Interviewer: What surface does the binder cover on this MmcQ/YjbR family DNA-binding protein from Bacteroidales?

The target sequence is MDIEALRDYCLSKGLATECFPFDETTLVFKVGSKMFAWVDLENPEWVILKSDPDEAIDLRDRYADILPAYHMNKKHWIQVRLEGGVPARVLKELVDCSYRLVIAKMTRKERMSLFPDGKYF

The starting minibinder, of 71 residues, is PNPAFIGPGGHPSNEFYRELYQELKKMRFKNADEFFAAVEEYARRNGFADRIDEIKDMMQAKVYKILKAQQ

Predicted starting complex, target first:
């Protein structure tokens, strides 16, 4: 799965947007105000995703192309090599998990504002 | 409080993050804790005391790039 396919999949998520908040090299995907995926375009072979800490340990044991996120809180963020040994369906599942984790950390007020029908998991 | 820093829904704008990032690049930090303390102070100074966790979450994308550049 290449970076264009990753971008398209991230933007397919409900209320997902993309931005360059800091400079032209930091591509961020957000739901509402929360980052759920990002790419450093100076190291574009990696997507950085939020992950459950216990699941992250299992993922890193199973896939050589999943590492603790470089330059982030390694407990909650992983980096996944694009166009490597991780199947496209697994990468999409990891994006979905990151998206849901970010929404779960929102206040109830913020979640209800974004998803009034409660359909976001 | 710079009105250009206020984005949709009262969230920090892209201009807020650009200016914060530029200010942090001018500073020196011993570690990530000092970096995030500076992020918090900047957020409070600019009227975002109620959004510090949101801003710290976004700044995770830049913390170690800045620390590495200052070695």
């Amino acid at each position: 799965m290449d970076i264009e396919a990753l971008r398209d999949y991230c933007l397919s998520k409900g209320l997902a947007t993309e931005c360059f908040p800091f400079d032209e090299t930091t591509l961020v995907f957000k739901v509402g105000s929360k980052m759920f995926a990002w790419v450093d375009l100076e190291n574009p072979e990696w997507v950085i995703l939020k992950s459950d800490p216990d699941e992250a340990i299992d993922l890193r044991d199973r896939y050589a192309d999943i590492l603790p996120a470089y330059h982030m809180n390694k407990k909650h963020w992983i980096q996944v090599r694009l166009e490597g040994g991780v199947p496209a369906r697994v990468l999409k599942e990891l994006v979905d998990c990151s998206y849901r984790l970010v929404i779960a950390k929102m206040t109830r007020k913020e979640r209800m504002s974004l998803f009034p029908d409660g359909k976001y998991f | 409080p710079n009105p250009a820093f206020i984005g949709p829904g009262g969230h920090p704008s892209n201009e807020f993050y650009r200016e914060l990032y530029q200010e942090l690049k001018k500073m020196r930090f011993k570690n990530a804790d000092e970096f995030f303390a500076a992020v918090e102070e900047y957020a409070r100074r600019n009227g975002f005391a109620d959004r510090i966790d949101e801003i710290k979450d976004m700044m995770q994308a830049k913390v170690y790039k800045i620390l590495k550049a200052q070695q």

Designer: It covers a patch of strands and loops. The binder's first and third helices meet the target's Phe22, and the third continues across Val28 and Trp38 toward His71 and Met72. Every structure and outcome here is a model's prediction, plausible but untested by experiment.

Interviewer: Take Asn14Trp with Lys62Tyr. The binder's Asn14 grazes the target's Cys19 and Pro21, while Lys62 lies against Phe22, salt-bridges to Asp23 and hydrogen-bonds to Thr26.

Designer: Predicted binding is reduced, and no reliable placement emerges. Either large ring might crowd the interface.

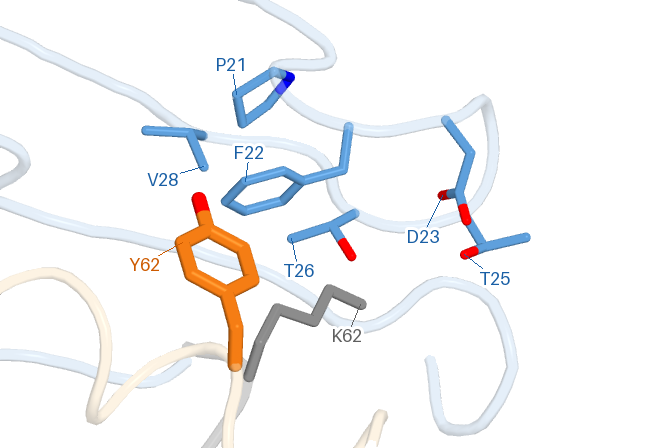
Lys62Tyr near the target's Phe22, Asp23 and Thr26, with the old side chain gray, the new one orange and target residues blue. The close-ups each come from a single predicted structure, whose polar contacts are dashed; the text goes by what most predictions agree on, which may be fewer bonds.

Interviewer: What about Tyr21Trp and Lys65Ser? Tyr21 rests on the target's Phe22, and Lys65 pairs with its Glu42.

Designer: Predicted binding is essentially unchanged. Trp21 keeps the aromatic contact, while Ser65 has no lasting partner, so the Glu42 salt bridge seems dispensable.

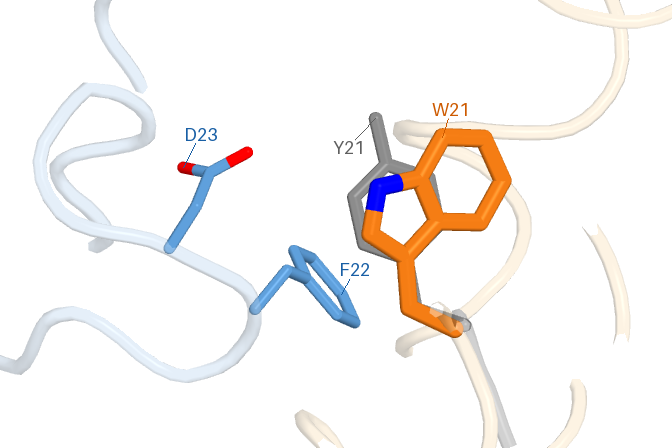
Tyr21Trp beside the target's Phe22 and Asp23.

Interviewer: And Lys68Phe, where the lysine hydrogen-bonds to the target's Tyr70?

Designer: It scores level with the baseline. Phe68 only brushes Tyr70 and His71, and the binder's Lys65 trades Glu42 for His71. The lost hydrogen bond apparently matters little.

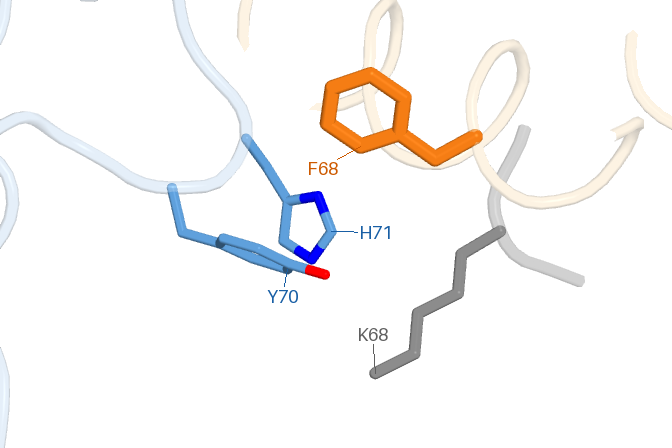
Lys68Phe beside the target's Tyr70 and His71.

Interviewer: How does Lys62Val fare, replacing the lysine that touches the target's Phe22, Asp23 and Thr26?

Designer: It is strongly favored by the calculation and becomes the baseline. Val62 keeps only Phe22. The binder's Tyr21 gains a hydrogen bond to Asp23, and His11 one to Ser33, though some packing elsewhere is lost. A compact nonpolar group probably fits beside Phe22 better than a long charged one.

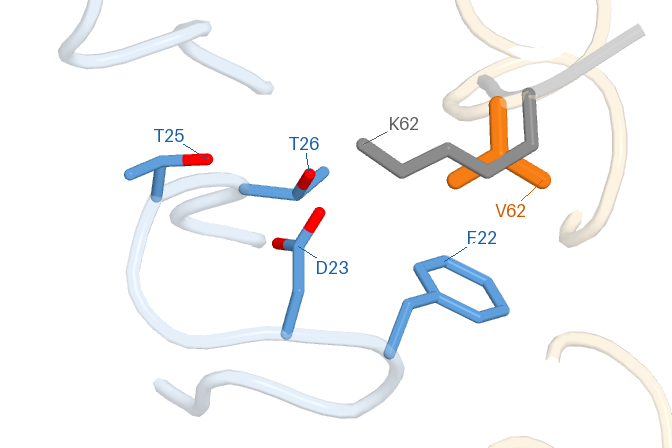
Lys62Val with the target's Phe22, Asp23, Thr25 and Thr26.

Interviewer: Consider Tyr21Leu with Ala61Gly. Tyr21 contacts the target's Phe22 and Asp23, and Ala61 sits on its Met35 and Trp38.

Designer: This design scores far below the baseline, with no dependable binding arrangement. Leucine cannot make tyrosine's hydrogen bond, and glycine removes a packing methyl group. Either loss could be responsible.

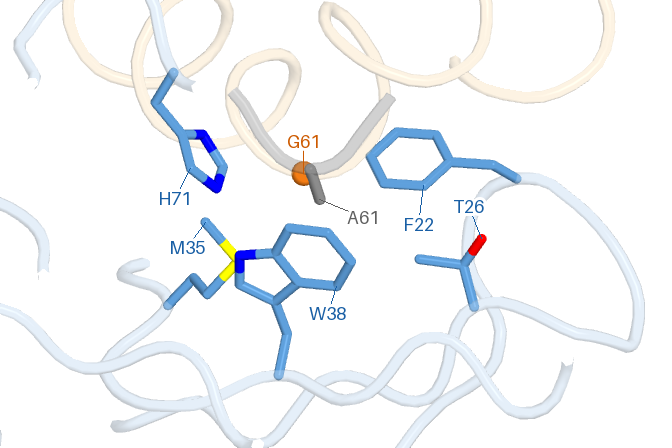
Ala61Gly near the target's Phe22, Met35 and Trp38.

Interviewer: What of Asn2Pro and Tyr64Gly? Asn2, in a loop, has no regular target partner, and Tyr64 leans on the target's Tyr70 and His71.

Designer: Predicted binding is improved, and both edits carry forward. Pro2 stays clear of the target and Gly64 just skims His71. The contacts don't explain the gain, but the tyrosine ring appears unnecessary.

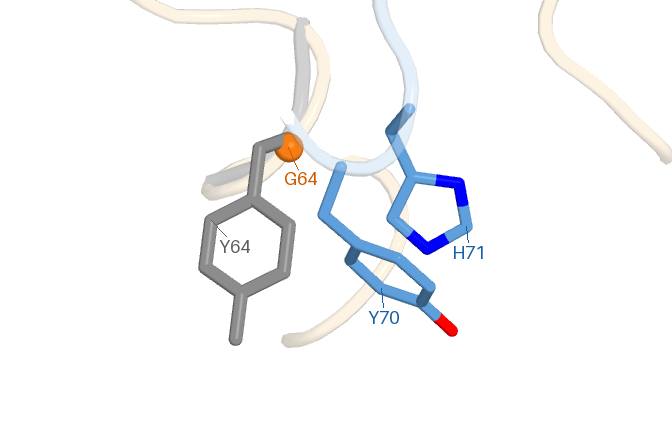
Tyr64Gly beside the target's Tyr70 and His71.

Interviewer: Then Arg18Phe with Asp57Ile? Arg18 skirts the target's Phe20, Pro21 and Phe22, and Asp57 salt-bridges to its Lys50.

Designer: The calculation finds little difference, so the baseline stays. Phe18 makes a backbone hydrogen bond with Pro21, and Ile57 lies against Trp77. These contacts may offset the lost charge pair.

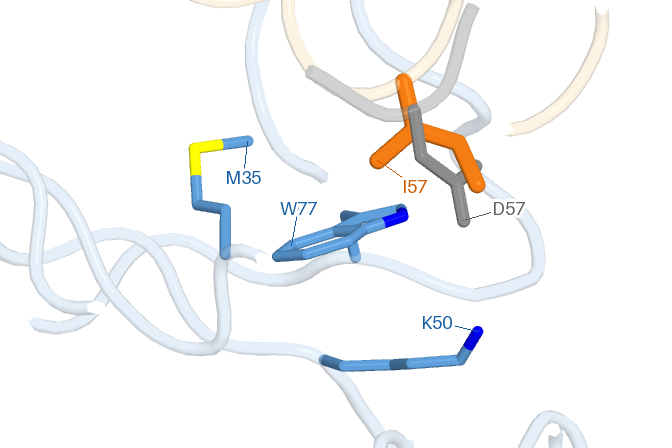
Asp57Ile with the target's Met35, Lys50 and Trp77.

Interviewer: What does Ala61Gly do alone, where alanine meets the target's Met35 and Trp38?

Designer: It is heavily disfavored by the calculation. Gly61 hardly reaches Phe22, Thr26 or Trp38, and the binder's Glu54 loses its hydrogen bond to Ser33. The methyl likely seats the helix, which glycine may also loosen. This edit could by itself account for the drop seen alongside Tyr21Leu.

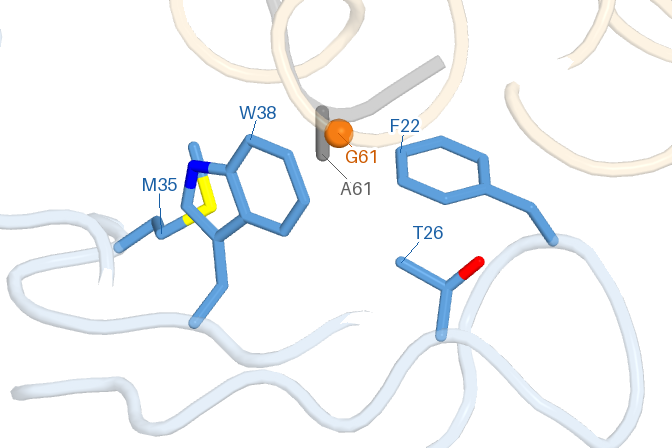
Ala61Gly with the target's Phe22, Thr26, Met35 and Trp38.

Interviewer: And Arg18Ile with Asp57Glu? Arg18 lightly touches the target's Phe22 loop, and Asp57 pairs with its Lys50.

Designer: That gives a poorer predicted binder. Ile18 grazes Pro21, while Glu57 keeps the salt bridge and adds Trp77. The binder's Glu54 stops packing against Lys34, but the contacts offer no clear explanation.

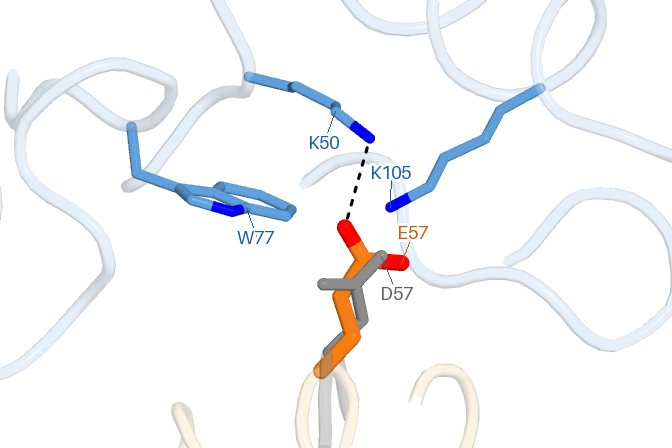
Asp57Glu with the target's Lys50, Trp77 and Lys105.

Interviewer: Take Met58Ser and Val63Ile. Met58 lies against the target's Phe22 and Met35, and Val63 against its His71.

Designer: Predicted binding is sharply reduced. Ile63 retains His71, but Ser58 scarcely reaches either partner, and the binder's Glu54 lets go of Ser33 and Lys34. Small, polar serine probably leaves a hydrophobic space unfilled, although the edits aren't separated.

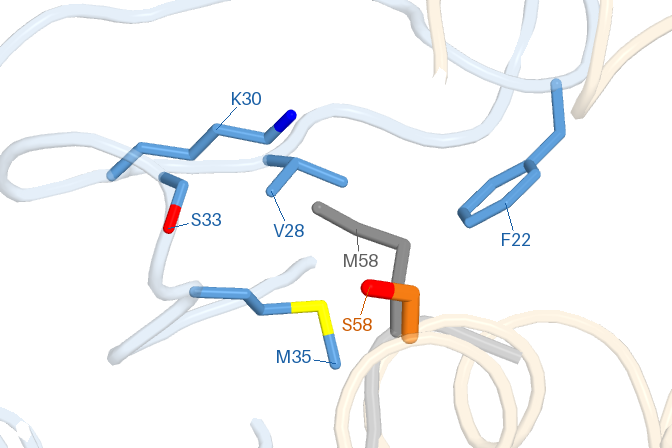
Met58Ser among the target's Phe22, Val28, Lys30 and Met35.

Interviewer: What about Glu54Phe? The glutamate hydrogen-bonds to the target's Ser33 and salt-bridges to its Lys34.

Designer: It scores below the baseline. Phe54 touches both residues but can make neither bond, and the binder's His11 and Asp57 lose their bonds to Ser33 and Lys50. This polar edge seems to prefer a carboxylate.

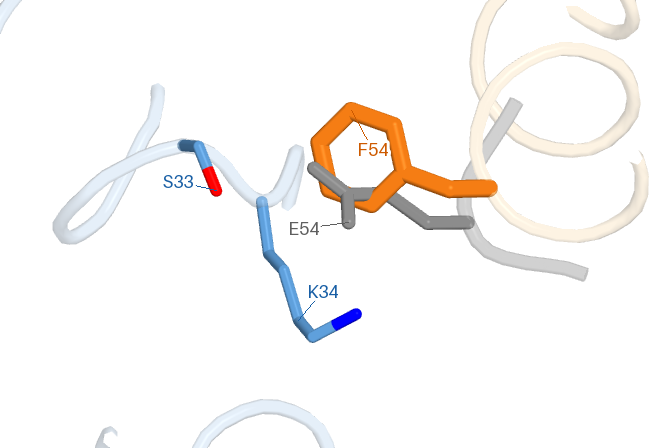
Glu54Phe beside the target's Ser33 and Lys34.

Interviewer: And Ala32Ser with Gln60Lys? Ala32 has no stable target contact, while Gln60 rests on the target's Met72 and hydrogen-bonds to the Asn73 backbone.

Designer: The pair is disfavored by the calculation. Ser32 remains off the interface. Lys60 keeps Met72 without the hydrogen bond, and the binder's Asp57 parts from Lys50. A positive charge so near that target lysine may be unwelcome.

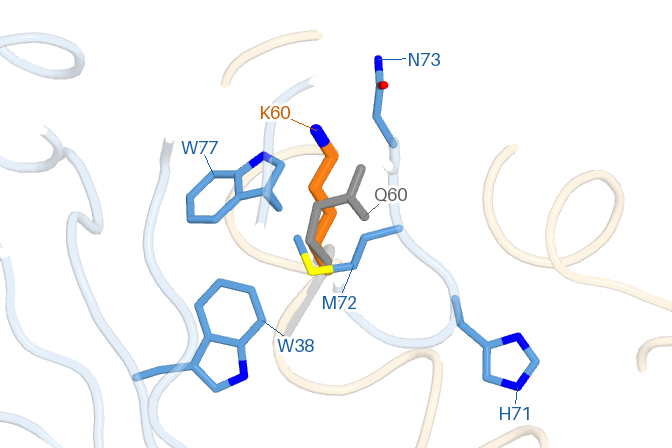
Gln60Lys near the target's Met72, Asn73 and Trp77.

Interviewer: How about Tyr17Arg and Arg18Tyr? Tyr17 sits against the target's Phe22, and Arg18 only brushes that loop.

Designer: The result is a much poorer predicted binder. Arg17 touches Pro21 and Phe22 but comes close to the target's Lys30, and Tyr18 finds no steady partner. Repulsion between like charges is a plausible contributor.

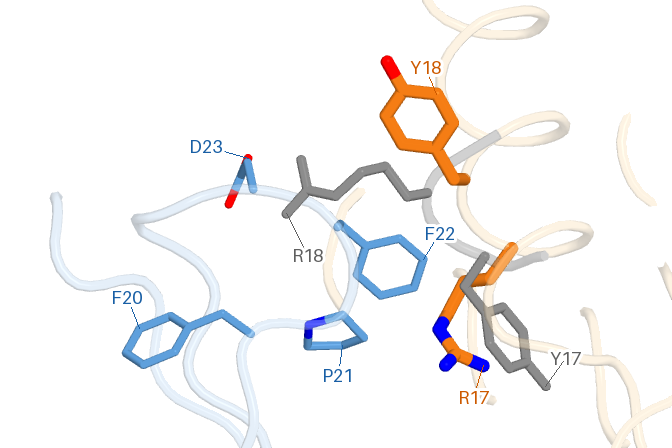
Tyr17Arg and Arg18Tyr along the target's Phe20, Pro21, Phe22 and Asp23.

Interviewer: Consider Met58Val with Val63Leu, where Met58 contacts the target's Phe22 and Met35, and Val63 its His71.

Designer: It scores far below the baseline. Leu63 holds His71, while Val58 reaches only Phe22, and the binder's Glu54 again loses Ser33 and Lys34. Together with the serine design, this suggests position 58 needs methionine's reach, though position 63 changes both times.

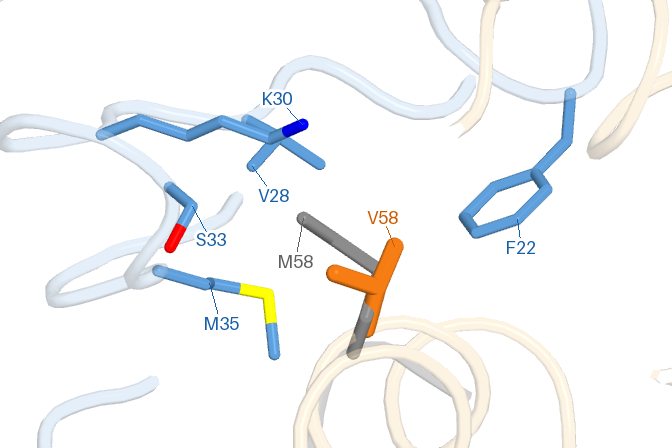
Met58Val among the target's Phe22, Val28, Lys30 and Met35.

Interviewer: What happens with Ala61Lys, at the alanine facing the target's Met35 and Trp38?

Designer: Predicted binding is greatly reduced, and the model cannot place the binder with any certainty. A long charged chain probably has no room against this nonpolar surface.

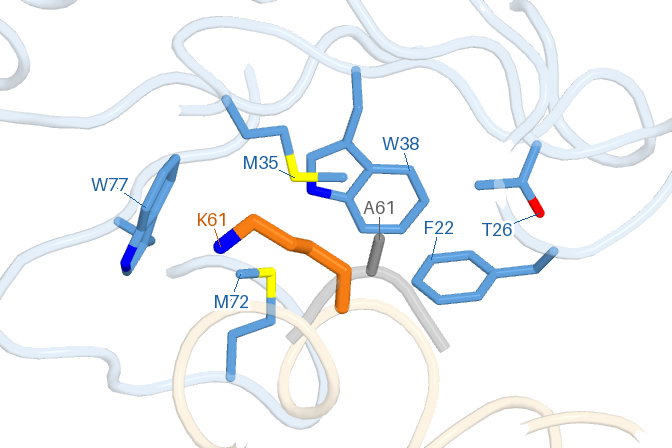
Ala61Lys near the target's Phe22, Met35 and Trp38.

Interviewer: And Ala61Pro with Lys65Asn? Ala61 touches the target's Met35 and Trp38. In this baseline, Lys65 salt-bridges to Asp23 and Asp40 and hydrogen-bonds to Thr25 and Thr26.

Designer: The calculation strongly disfavors it. Pro61 contacts Phe22, Met35 and Trp38, but proline may distort the helix. Asn65 loses the polar network and merely grazes His71. Either could matter, since serine was tolerated at 65 only when lysine had a different partner.

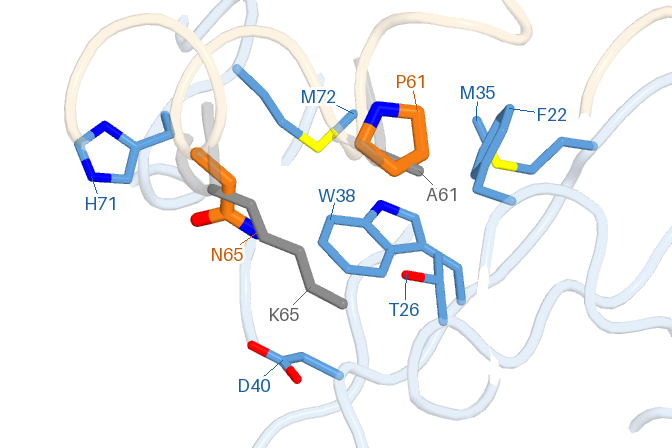
Ala61Pro and Lys65Asn near the target's Thr26, Met35, Trp38, Asp40 and His71.

Interviewer: What of Arg51Tyr and Gln60Ser? Arg51, in a loop, makes no consistent target contact, and Gln60 engages the target's Met72 and the Asn73 backbone.

Designer: This is a better predicted binder and becomes the baseline. Tyr51 stays off the target, and Ser60 keeps both interactions. The binder's Lys56 and Asp57 now reach Asn73, and Asp57 also meets Trp77, though Ala61 loses Met35. The shorter serine may let the helix settle closer to that loop, but Tyr51 could contribute.

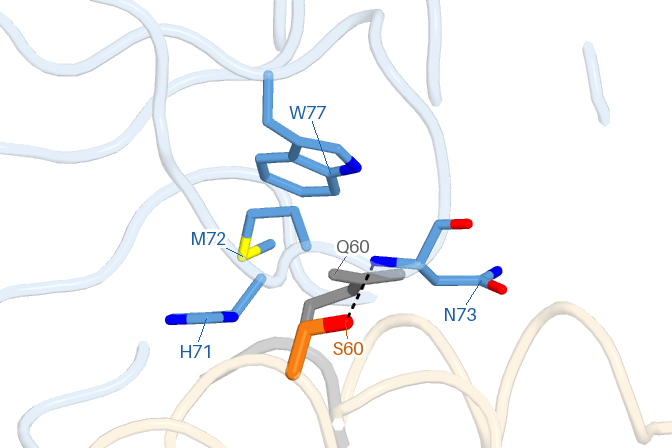
Gln60Ser with the target's His71, Met72, Asn73 and Trp77.

Interviewer: Take Phe36Asn with Lys56Asn. Both original side chains lie against the target's Asn73.

Designer: Predicted binding is about the same, and the baseline stands. Neither asparagine holds a target contact, and the binder's Asp57 and Ser60 lose their hydrogen bonds to Asn73. Those contacts appear to be optional.

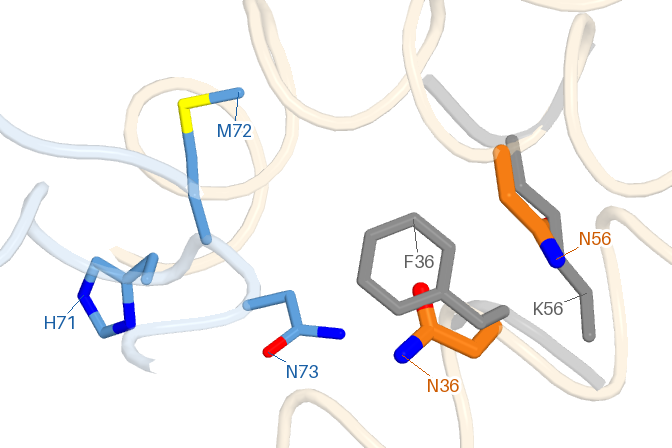
Phe36Asn and Lys56Asn near the target's His71, Met72 and Asn73.

Interviewer: Which design is best overall?

Designer: The one carrying Asn2Pro, Arg51Tyr, Gln60Ser, Lys62Val and Tyr64Gly. It scores far above the start, with a confidently modelled interface.

Its sequence is PPPAFIGPGGHPSNEFYRELYQELKKMRFKNADEFFAAVEEYARRNGFADYIDEIKDMMSAVVGKILKAQQ

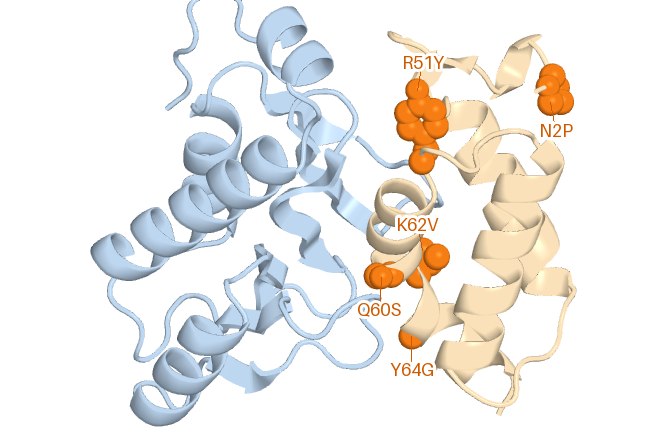
The final complex, with the target pale blue, the binder pale orange and side chains that differ from the start as orange spheres.

Interviewer: So what does this target want from a binder?

Designer: The predictions favor a closely fitted nonpolar face on the third helix. That means compact valine at 62 against the target's Phe22, alanine at 61 against Trp38, and probably a long methionine at 58 reaching Phe22, Val28 and Met35. The binder's Tyr17, Tyr21 and Met59 also surround Phe22.

Around that core, they favor glutamate at 54 for the target's Ser33 and Lys34, and more tentatively a small neutral residue at 60 beside Met72. The binder's Lys65 complements Asp23 and Asp40, though its contribution is not isolated, and position 64 needs no large side chain.

They argue against glycine, lysine and probably proline at 61, and against an aromatic ring at 54. Judging from paired edits, it is also best to avoid shortening position 58 or putting positive charge at 17 or 60.